The target is a DUF3846 domain-containing protein from Nocardiaceae.

Target sequence: MFGAALEKCREQADLVINGHEPLEADMQALRISTDANVSRIDLVEGGRKISDGLRAEIGCQFFDVVSLPDGNGGRIDMWLDDEGMYGVGVNPAASFVARRLAPAVQQFFFGNVVFASSDDEGETIALSDRQVHTILEALAVAACPDPEQRADWVAVAARRFGVASPTRV

Starting nanobody, numbered sequentially along the chain: QVQLVESGGGLVQPRGSLRLSCAASGFIFSYHSMSWYRQAPGKEREMVSTISGSSGRPNYSDSVKGRFTISRDNAKNTVYLHMNSLKPEDTAVYYCNAGKYGVEPWGQGTQVTVSS

Predicted complex (target, then binder):
């Protein structure tokens, strides 16, 4: 299962980072499409409710959530189409990220996904820049078979999103 | 801070009924699928039933379909498992989970024992 998710991700074309200049985001999140396009989004763009943002960015009527550890005591929540397995394609990149963050997770996930965070009360909040890097580092394993190139791939992706590099000096 | 507290287990005769409850906190309950798992001695933990947060759609393993009913009360942050026509094979520790994906954390569980 873990190896199968990695192989499926690597069989796709190169992961595409969709970001030009840092957008101002009241609630930054990452969207990963089934064809491996990665975008930094604002979940509450235009003042929309979080639930409306999730439906719009995932493209679904009913969403669900997989709450994953971020490796630093916080949570990275992966939002997805609750009924995606019945009508949309597998998301190998999202499935690989979920498996990297929570190895007990063995299943594939379907459709476009949105990563956000949650606070201690369980309310949805923006991904921190560190959490964005955590997701990008997981993606870099899939995008770069050569470990020596992963840090540069992450730095380029983070720069395109306007996200601070944690320790690249 | 996800907390899951199962209750309602006990000793019951075959063909009897029980209702399990799981009180949940530390997340937006209505957005999350909820699930019940069980683990019998010497066996792996297995999924019993799930219920979607947003759609309310239930699902059941083949071994319990038609006998068990999952429900949720979003005002009380509580998920229930109504167990009917209980069999000795249903004897296990029952756990609820936040989601339907088997991600930590787990509660202590509640013991269900069906006497023969």
């Amino acid at each position: 299962m873990f190896g199968a998710a990695l192989e499926k991700c690597r069989e796709q074309a190169d992961l595409v980072i969709n970001g030009h200049e840092p957008l101002e985001a009241d609630m930054q999140a990452l969207r990963i499409s089934t064809d491996a396009n990665v975008s930094r989004i604002d979940l509450v763009e235009g003042g929309r409710k979080i639930s409306d943002g999730l439906r719009a960015e995932i493209g679904c009527q009913f969403f669900d959530v997989v709450s994953l550890p971020d490796g630093n005591g916080g949570r990275i929540d992966m939002w997805l189409d609750d009924e995606g397995m019945y009508g949309v394609g597998v998301n190998p990149a999202a499935s690989f990220v979920a498996r990297r963050l929570a190895p007990a997770v063995q299943q594939f996930f379907f459709g476009n996904v949105v990563f956000a965070s949650s606070d201690d009360e369980g309310e949805t909040i923006a991904l921190s820049d560190r959490q964005v890097h955590t997701i990008l580092e997981a993606l870099a394993v899939a995008a770069c078979p050569d470990p020596e190139q992963r840090a540069d791939w992450v730095a380029v992706a983070a720069r395109r999103f306007g996200v601070a590099s944690p320790t690249r000096v | 801070q996800v907390q899951l507290v199962e209750s309602g287990g006990g000793l019951v005769q075959p063909r009897g009924s029980l209702r399990l409850s799981c009180a949940a906190s530390g997340f937006i309950f209505s957005y999350h699928s909820m699930s019940w798992y069980r683990q019998a001695p010497g066996k792996e933990r297995e999924m019993v039933s799930t219920i979607s947060g947003s759609s309310g759609r239930p699902n059941y393993s083949d071994s319990v379909k038609g006998r068990f009913t999952i429900s949720r009360d979003n005002a009380k942050n509580t998920v229930y498992l109504h167990m009917n026509s209980l069999k000795p094979e249903d004897t296990a520790v029952y756990y609820c989970n936040a989601g339907k994906y088997g991600v930590e954390p787990w509660g202590q569980g509640t013991q269900v024992t069906v006497s023969s």

Every verdict on binding comes from a prediction, and the structures too are computed rather than measured.

The first candidate makes the edit G102P in CDR3, where the glycine has no steady contact with the target. Compared with the incumbent (the best design so far, here the starting nanobody), the predicted binding outcome is a loss. Proline only grazes target A104 and V105, while the neighbouring binder residue Y101 loses its hydrogen bond and packing with target D64. The rigid ring probably restricts a backbone that must bend to seat the tyrosine.

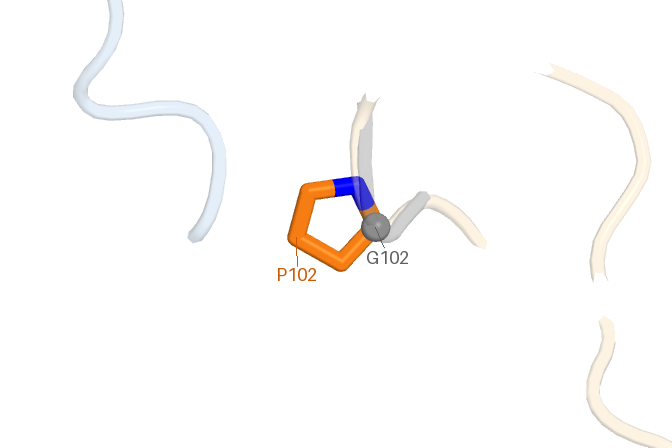
G102P, with the old residue in gray and the new in orange; target residues, blue in close-ups, are too distant to be drawn here. These views use one predicted model apiece and draw its polar contacts as dashes; the text counts only contacts that most of the models share.

The next candidate is H32W/S55D. In CDR1, H32 rests on target V65, and in CDR2, S55 lies against target F62. When the pair is introduced into the incumbent, predicted binding is greatly weakened. No reliable pose emerges, so the new contacts are unknown. The bulk of tryptophan and the charge of aspartate are both plausible causes.

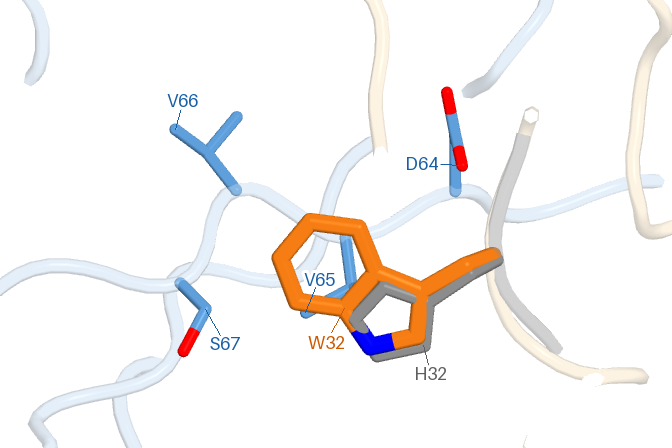
H32W, with the variant laid onto the earlier design's pose, beside target D64, V65, V66 and S67.

I28Q/S54K changes a CDR1 isoleucine that brushes target G122 and E123, and a CDR2 serine that packs against target F62 and hydrogen-bonds to the F63 backbone. This variant is predicted to perform on par with the incumbent, which stays. Q28 gains hydrogen bonds to target T124 and the G122 backbone, while K54 keeps the packing but gives up the bond to F63. The two effects may cancel.

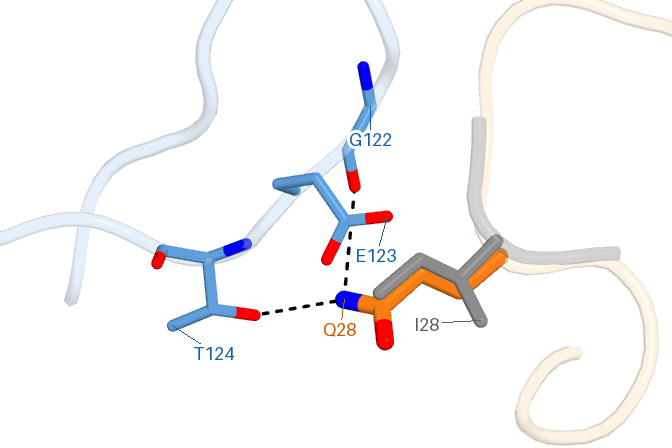
I28Q beside target G122, E123 and T124.

S52N replaces a CDR2 serine that hydrogen-bonds to target D82. The computed outcome, set against the incumbent, is a loss of binding. Asparagine touches D82 without bonding to it, and two other packing contacts disappear: binder S55 with target F62, and binder Y101 with target D64. The short hydroxyl seems to meet the carboxylate in a way that the larger amide cannot.

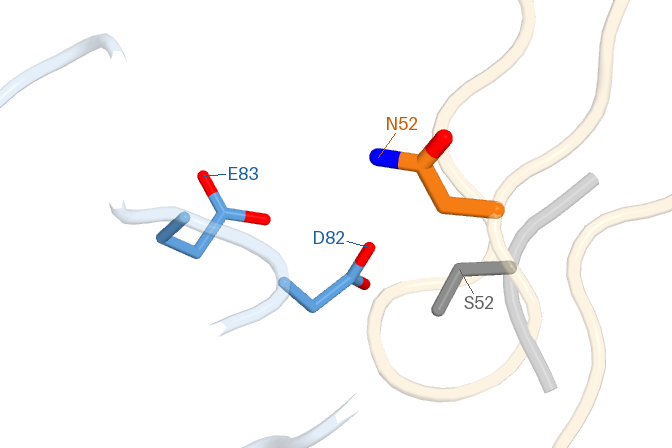
S52N beside target D82 and E83.

G102V returns to the CDR3 glycine that has no lasting target partner. With this edit in the incumbent, modelled binding is weakened. Valine makes only glancing contact with target A104, V105 and Q107, and binder Y101 again loses its hold on target D64. Since proline and valine cause the same disruption, glycine probably serves by allowing the loop shape that its neighbour needs.

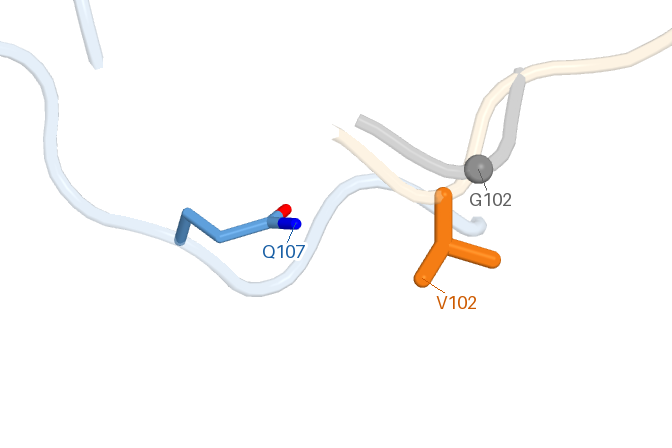
G102V beside target Q107.

S54T adds a methyl group to the CDR2 serine that meets target F62 and bonds to the F63 backbone. The variant is predicted to perform better than the incumbent, and takes its place. Threonine retains both interactions and also packs against F63. The likely advantage is extra nonpolar surface beside two aromatic rings, obtained without surrendering the hydroxyl.

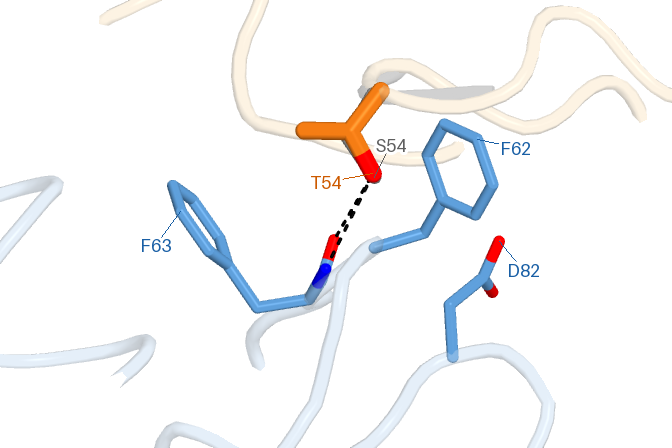
S54T beside target F62, F63 and D82.

Y101V alters a CDR3 tyrosine that lies across target D64, V66, Q107 and F109, with a hydrogen bond to D64 and, in this incumbent, a backbone hydrogen bond to Q107. The predicted binding outcome relative to the incumbent is a large loss. Valine touches target V66, V105, Q107 and F109 but makes neither bond. Nonpolar contact apparently cannot replace a ring that carries a hydroxyl out to the aspartate.

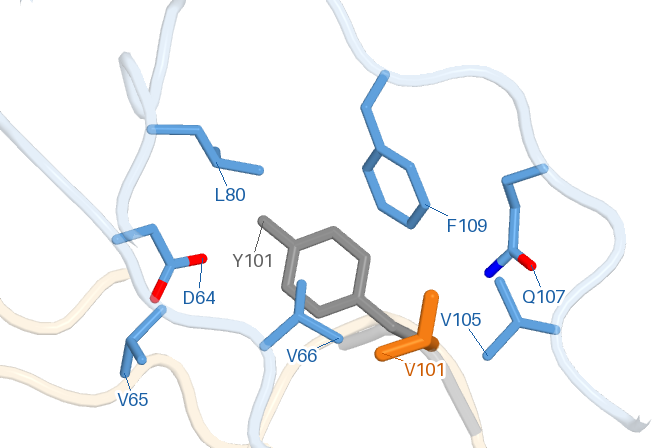
Y101V among target D64, V66, V105, Q107 and F109.

F27L/I28A shrinks two CDR1 residues at the rim of the interface. F27 skims target E121 and G122, and I28 skims G122, E123 and T124. When both edits enter the incumbent, predicted binding is improved, and they are carried forward with S54T. L27 keeps the same faint contacts, and A28 reaches only target G122. These contacts do not explain the gain, and neither edit can be credited alone.

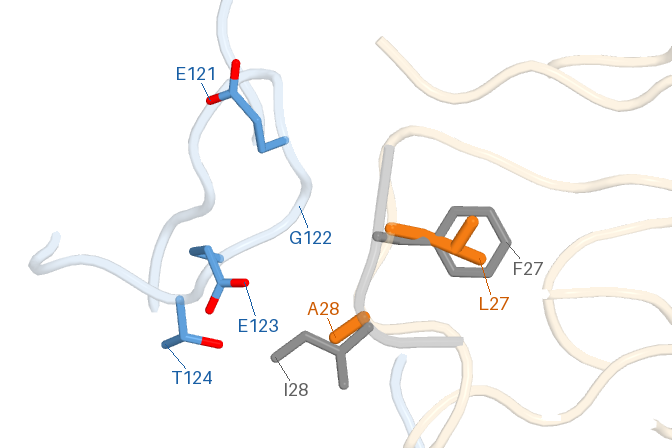
F27L and I28A beside target E121, G122, E123 and T124.

L27D/S33N also lies in CDR1. L27 is loosely in touch with target E121 and G122, while S33 hydrogen-bonds to target D64 through both backbone and side chain. The variant is expected to perform far worse than the incumbent, and cannot be placed on the target with confidence. Asparagine may spoil the close pairing with D64, or the new aspartate may be repelled by E121.

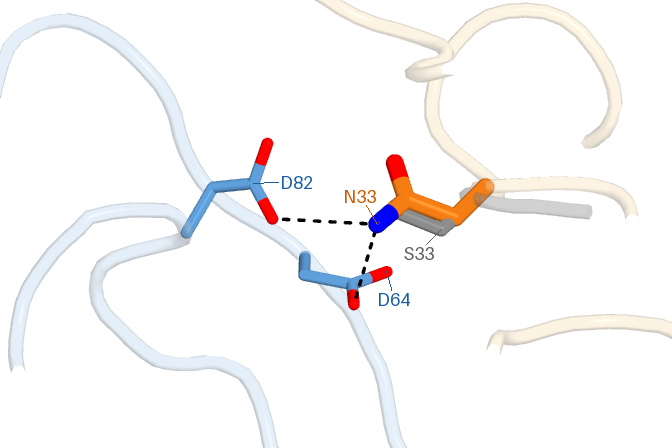
S33N beside target D64 and D82.

L27W/S52G enlarges the rim leucine near target E121 and G122, and removes the CDR2 hydroxyl that bonds to target D82. With the incumbent as reference, the modelled binding outcome is a loss. W27 remains peripheral, and G52 scarcely reaches D82. The backbones of binder G53 and S55 now bond to D82, and that of T54 to the target F63 backbone, while binder Q1 loses its backbone bond with target D120. The new bonds may not repay the missing hydroxyl, though tryptophan could share the blame.

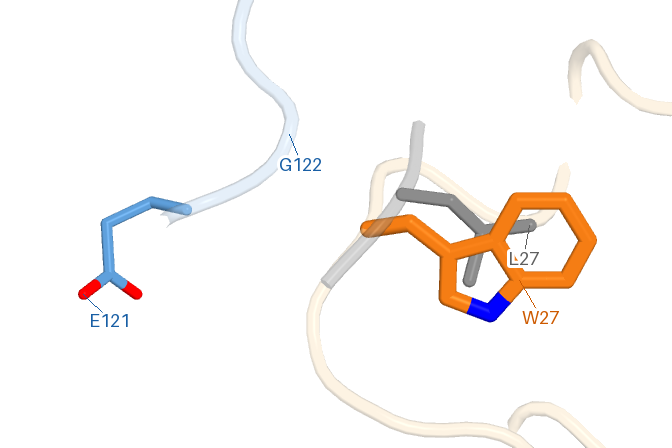
L27W beside target E121 and G122.

S55D now appears alone, at the CDR2 serine that lies against target F62. When it is introduced into the incumbent, computed binding is weakened. Aspartate preserves the packing but sits close to target D82 and E83, so repulsion between negative charges is the likely cost. The loss is milder than with H32W/S55D, hinting that tryptophan contributed there, although the incumbent has since changed.

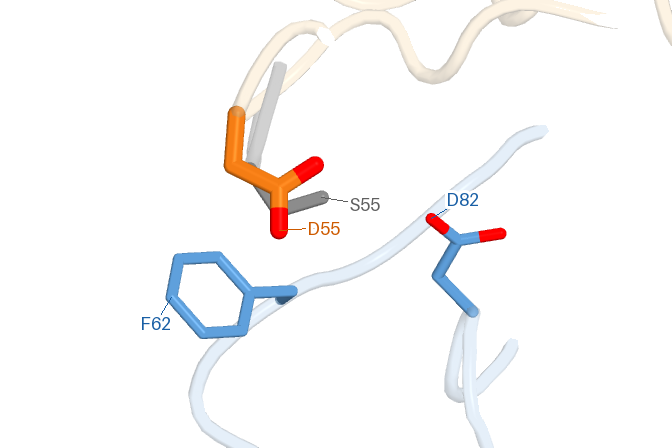
S55D beside target F62 and D82.

S52Y/T54V edits two CDR2 residues: S52, bonded to target D82, and T54, which packs against target F62 and F63 and bonds to the F63 backbone. This variant is predicted to perform far worse than the incumbent. Both new side chains touch the same partners, but neither hydrogen bond survives. Binder K100 also loses its salt bridge with target D82, and binder Y101 its bond to target D64. Tyrosine's bulk and valine's lack of a hydroxyl could each unsettle this polar network.

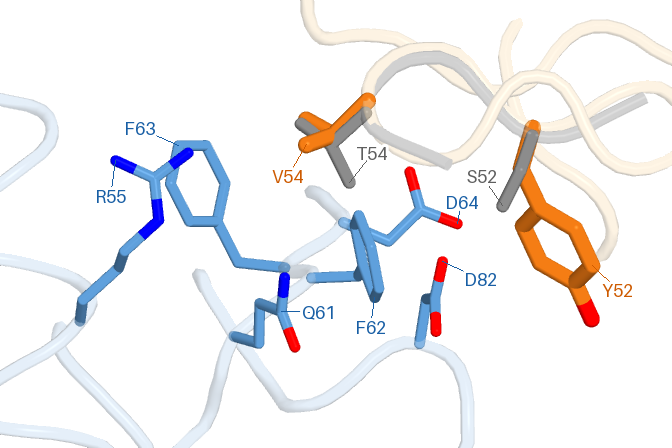
S52Y and T54V among target R55, F62, F63, D64 and D82.

Y101L puts leucine in place of the CDR3 tyrosine that bonds to target D64 and Q107 and covers V66 and F109. The expected binding outcome against the incumbent is a loss. Leucine settles on target V66, V105 and Q107 and, like valine, makes neither hydrogen bond, which probably accounts for the decline. The contacts do not show why it costs less than valine.

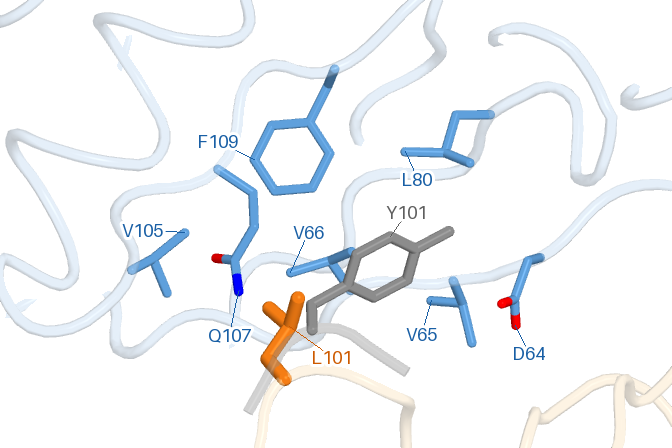
Y101L among target D64, V66, V105, Q107 and F109.

T54R exchanges the CDR2 threonine that sits on target F62 and F63 for a long, positive side chain. Once it is placed in the incumbent, predicted binding is sharply weakened. Arginine keeps the F62 contact, loses both packing and hydrogen bond with F63, and approaches the target's own R55. Binder Y101 also loses its backbone bond to target Q107. Repulsion probably compounds the lost contacts. Lysine was tolerated here earlier, but it replaced serine and may have been offset by I28Q.

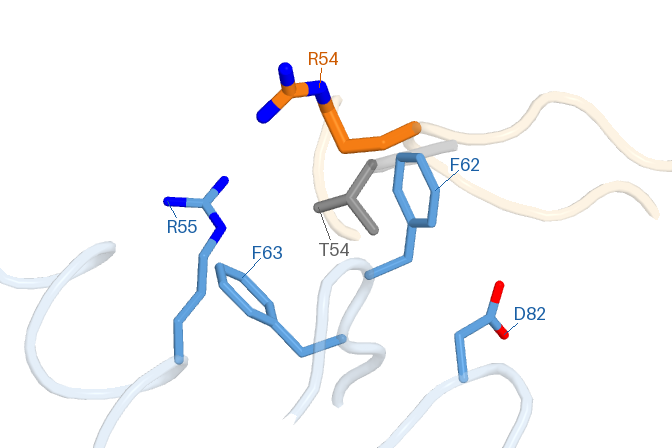
T54R beside target R55, F62, F63 and D82.

L27F/Y31S restores phenylalanine at the rim position that brushes target E121 and G122, and shortens a CDR1 tyrosine resting on target F63 and W79. In the prediction, this variant performs far worse than the incumbent. F27 stays marginal, while S31 touches W79 but no longer F63. Lost aromatic packing is the likelier cause, though the reversion at position 27 may contribute.

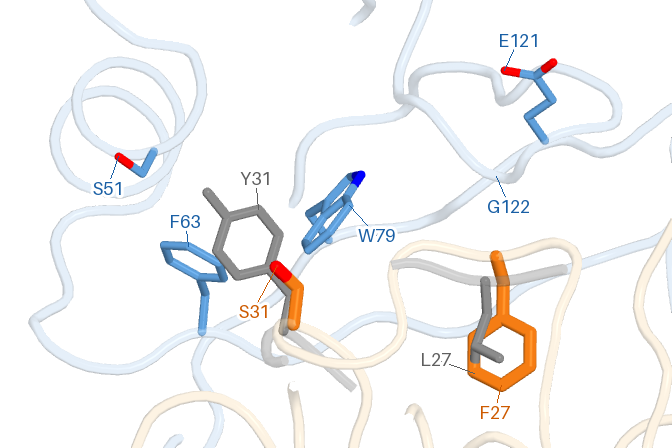
L27F and Y31S among target S51, F63, W79, E121 and G122.

L27I moves the branch point of the CDR1 leucine that skims target E121 and G122. The predicted binding outcome is a wash, and the incumbent keeps its leucine. Isoleucine makes the same light contacts, which suggests that the rim does not distinguish between these similar nonpolar shapes.

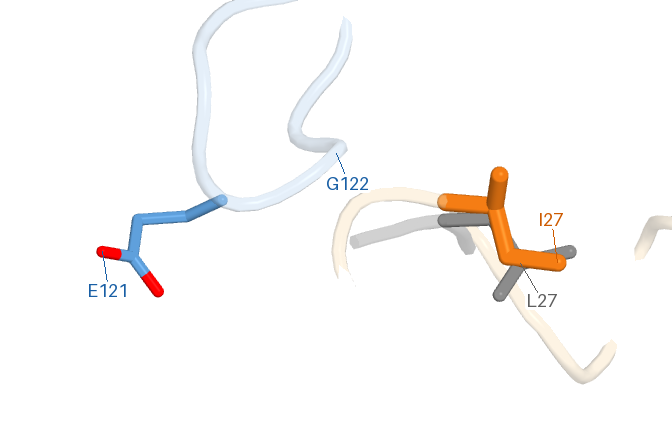
L27I beside target E121 and G122.

K100F replaces the CDR3 lysine that forms a salt bridge with target D82. When this edit enters the incumbent, modelled binding is greatly weakened. Phenylalanine lies against target Q107 instead, and binder Y101 loses its hydrogen bonds to target D64 and Q107. The salt bridge seems both to attract the target and to hold CDR3 in position.

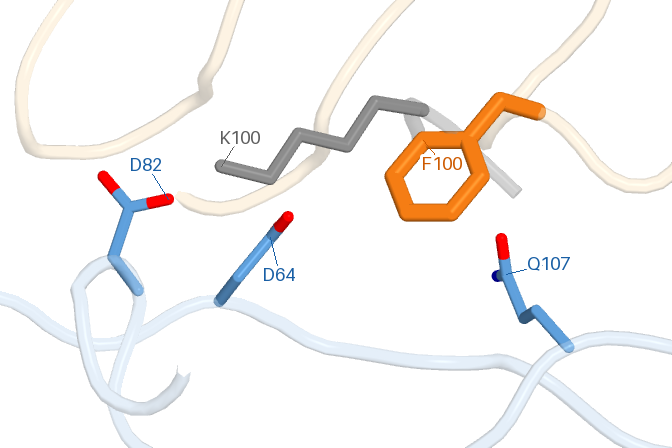
K100F beside target D64, D82 and Q107.

L27S/K100L changes the rim leucine near target E121 and G122 together with the lysine paired to target D82. This variant is predicted to perform far worse than the incumbent, and no dependable pose is found. Removal of the positive charge is a plausible cause, given K100F, but an effect of the serine cannot be excluded.

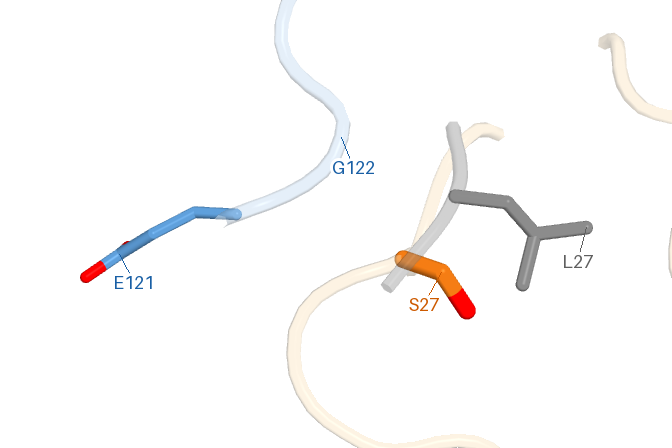
L27S beside target E121 and G122.

The best design overall carries F27L/I28A/S54T. It is predicted to bind far better than the starting nanobody, and its interface is modelled with confidence.

Final sequence: QVQLVESGGGLVQPRGSLRLSCAASGLAFSYHSMSWYRQAPGKEREMVSTISGTSGRPNYSDSVKGRFTISRDNAKNTVYLHMNSLKPEDTAVYYCNAGKYGVEPWGQGTQVTVSS

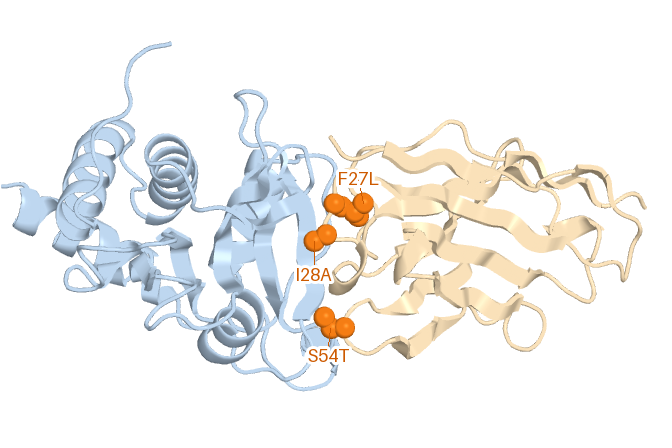
The whole final complex, with the target pale blue, the binder pale orange and the side chains that differ from the start as orange spheres.

The predictions favor a binder that offers hydrogen-bond donors and positive charge to the target's acidic D64, D82 and E83. Binder S33 and Y101 engage D64, while S52 and K100 engage D82. In the final model, binder R57 also forms a salt bridge with E83, and Q1 a backbone bond with target D120, though neither position is tested by an edit.

Packing surrounds these polar contacts. Binder Y31 covers target F63 and W79, H32 meets target V65, and Y101 spans target V66, Q107 and F109. At binder position 54, threonine is preferred, probably because it both packs and hydrogen-bonds. Position 55 does better with neutral serine than with aspartate, and position 102 is best left as glycine. At the rim, leucine or isoleucine at 27 with alanine at 28 is favored, for reasons the contacts leave open.

The predictions argue against negative charge at binder position 55, arginine at 54, aliphatic replacements for Y101, and any edit that gives up the lysine at 100 or the small hydroxyl at 52. Changes at positions 31 to 33 also call for caution, although they are tested only alongside other edits.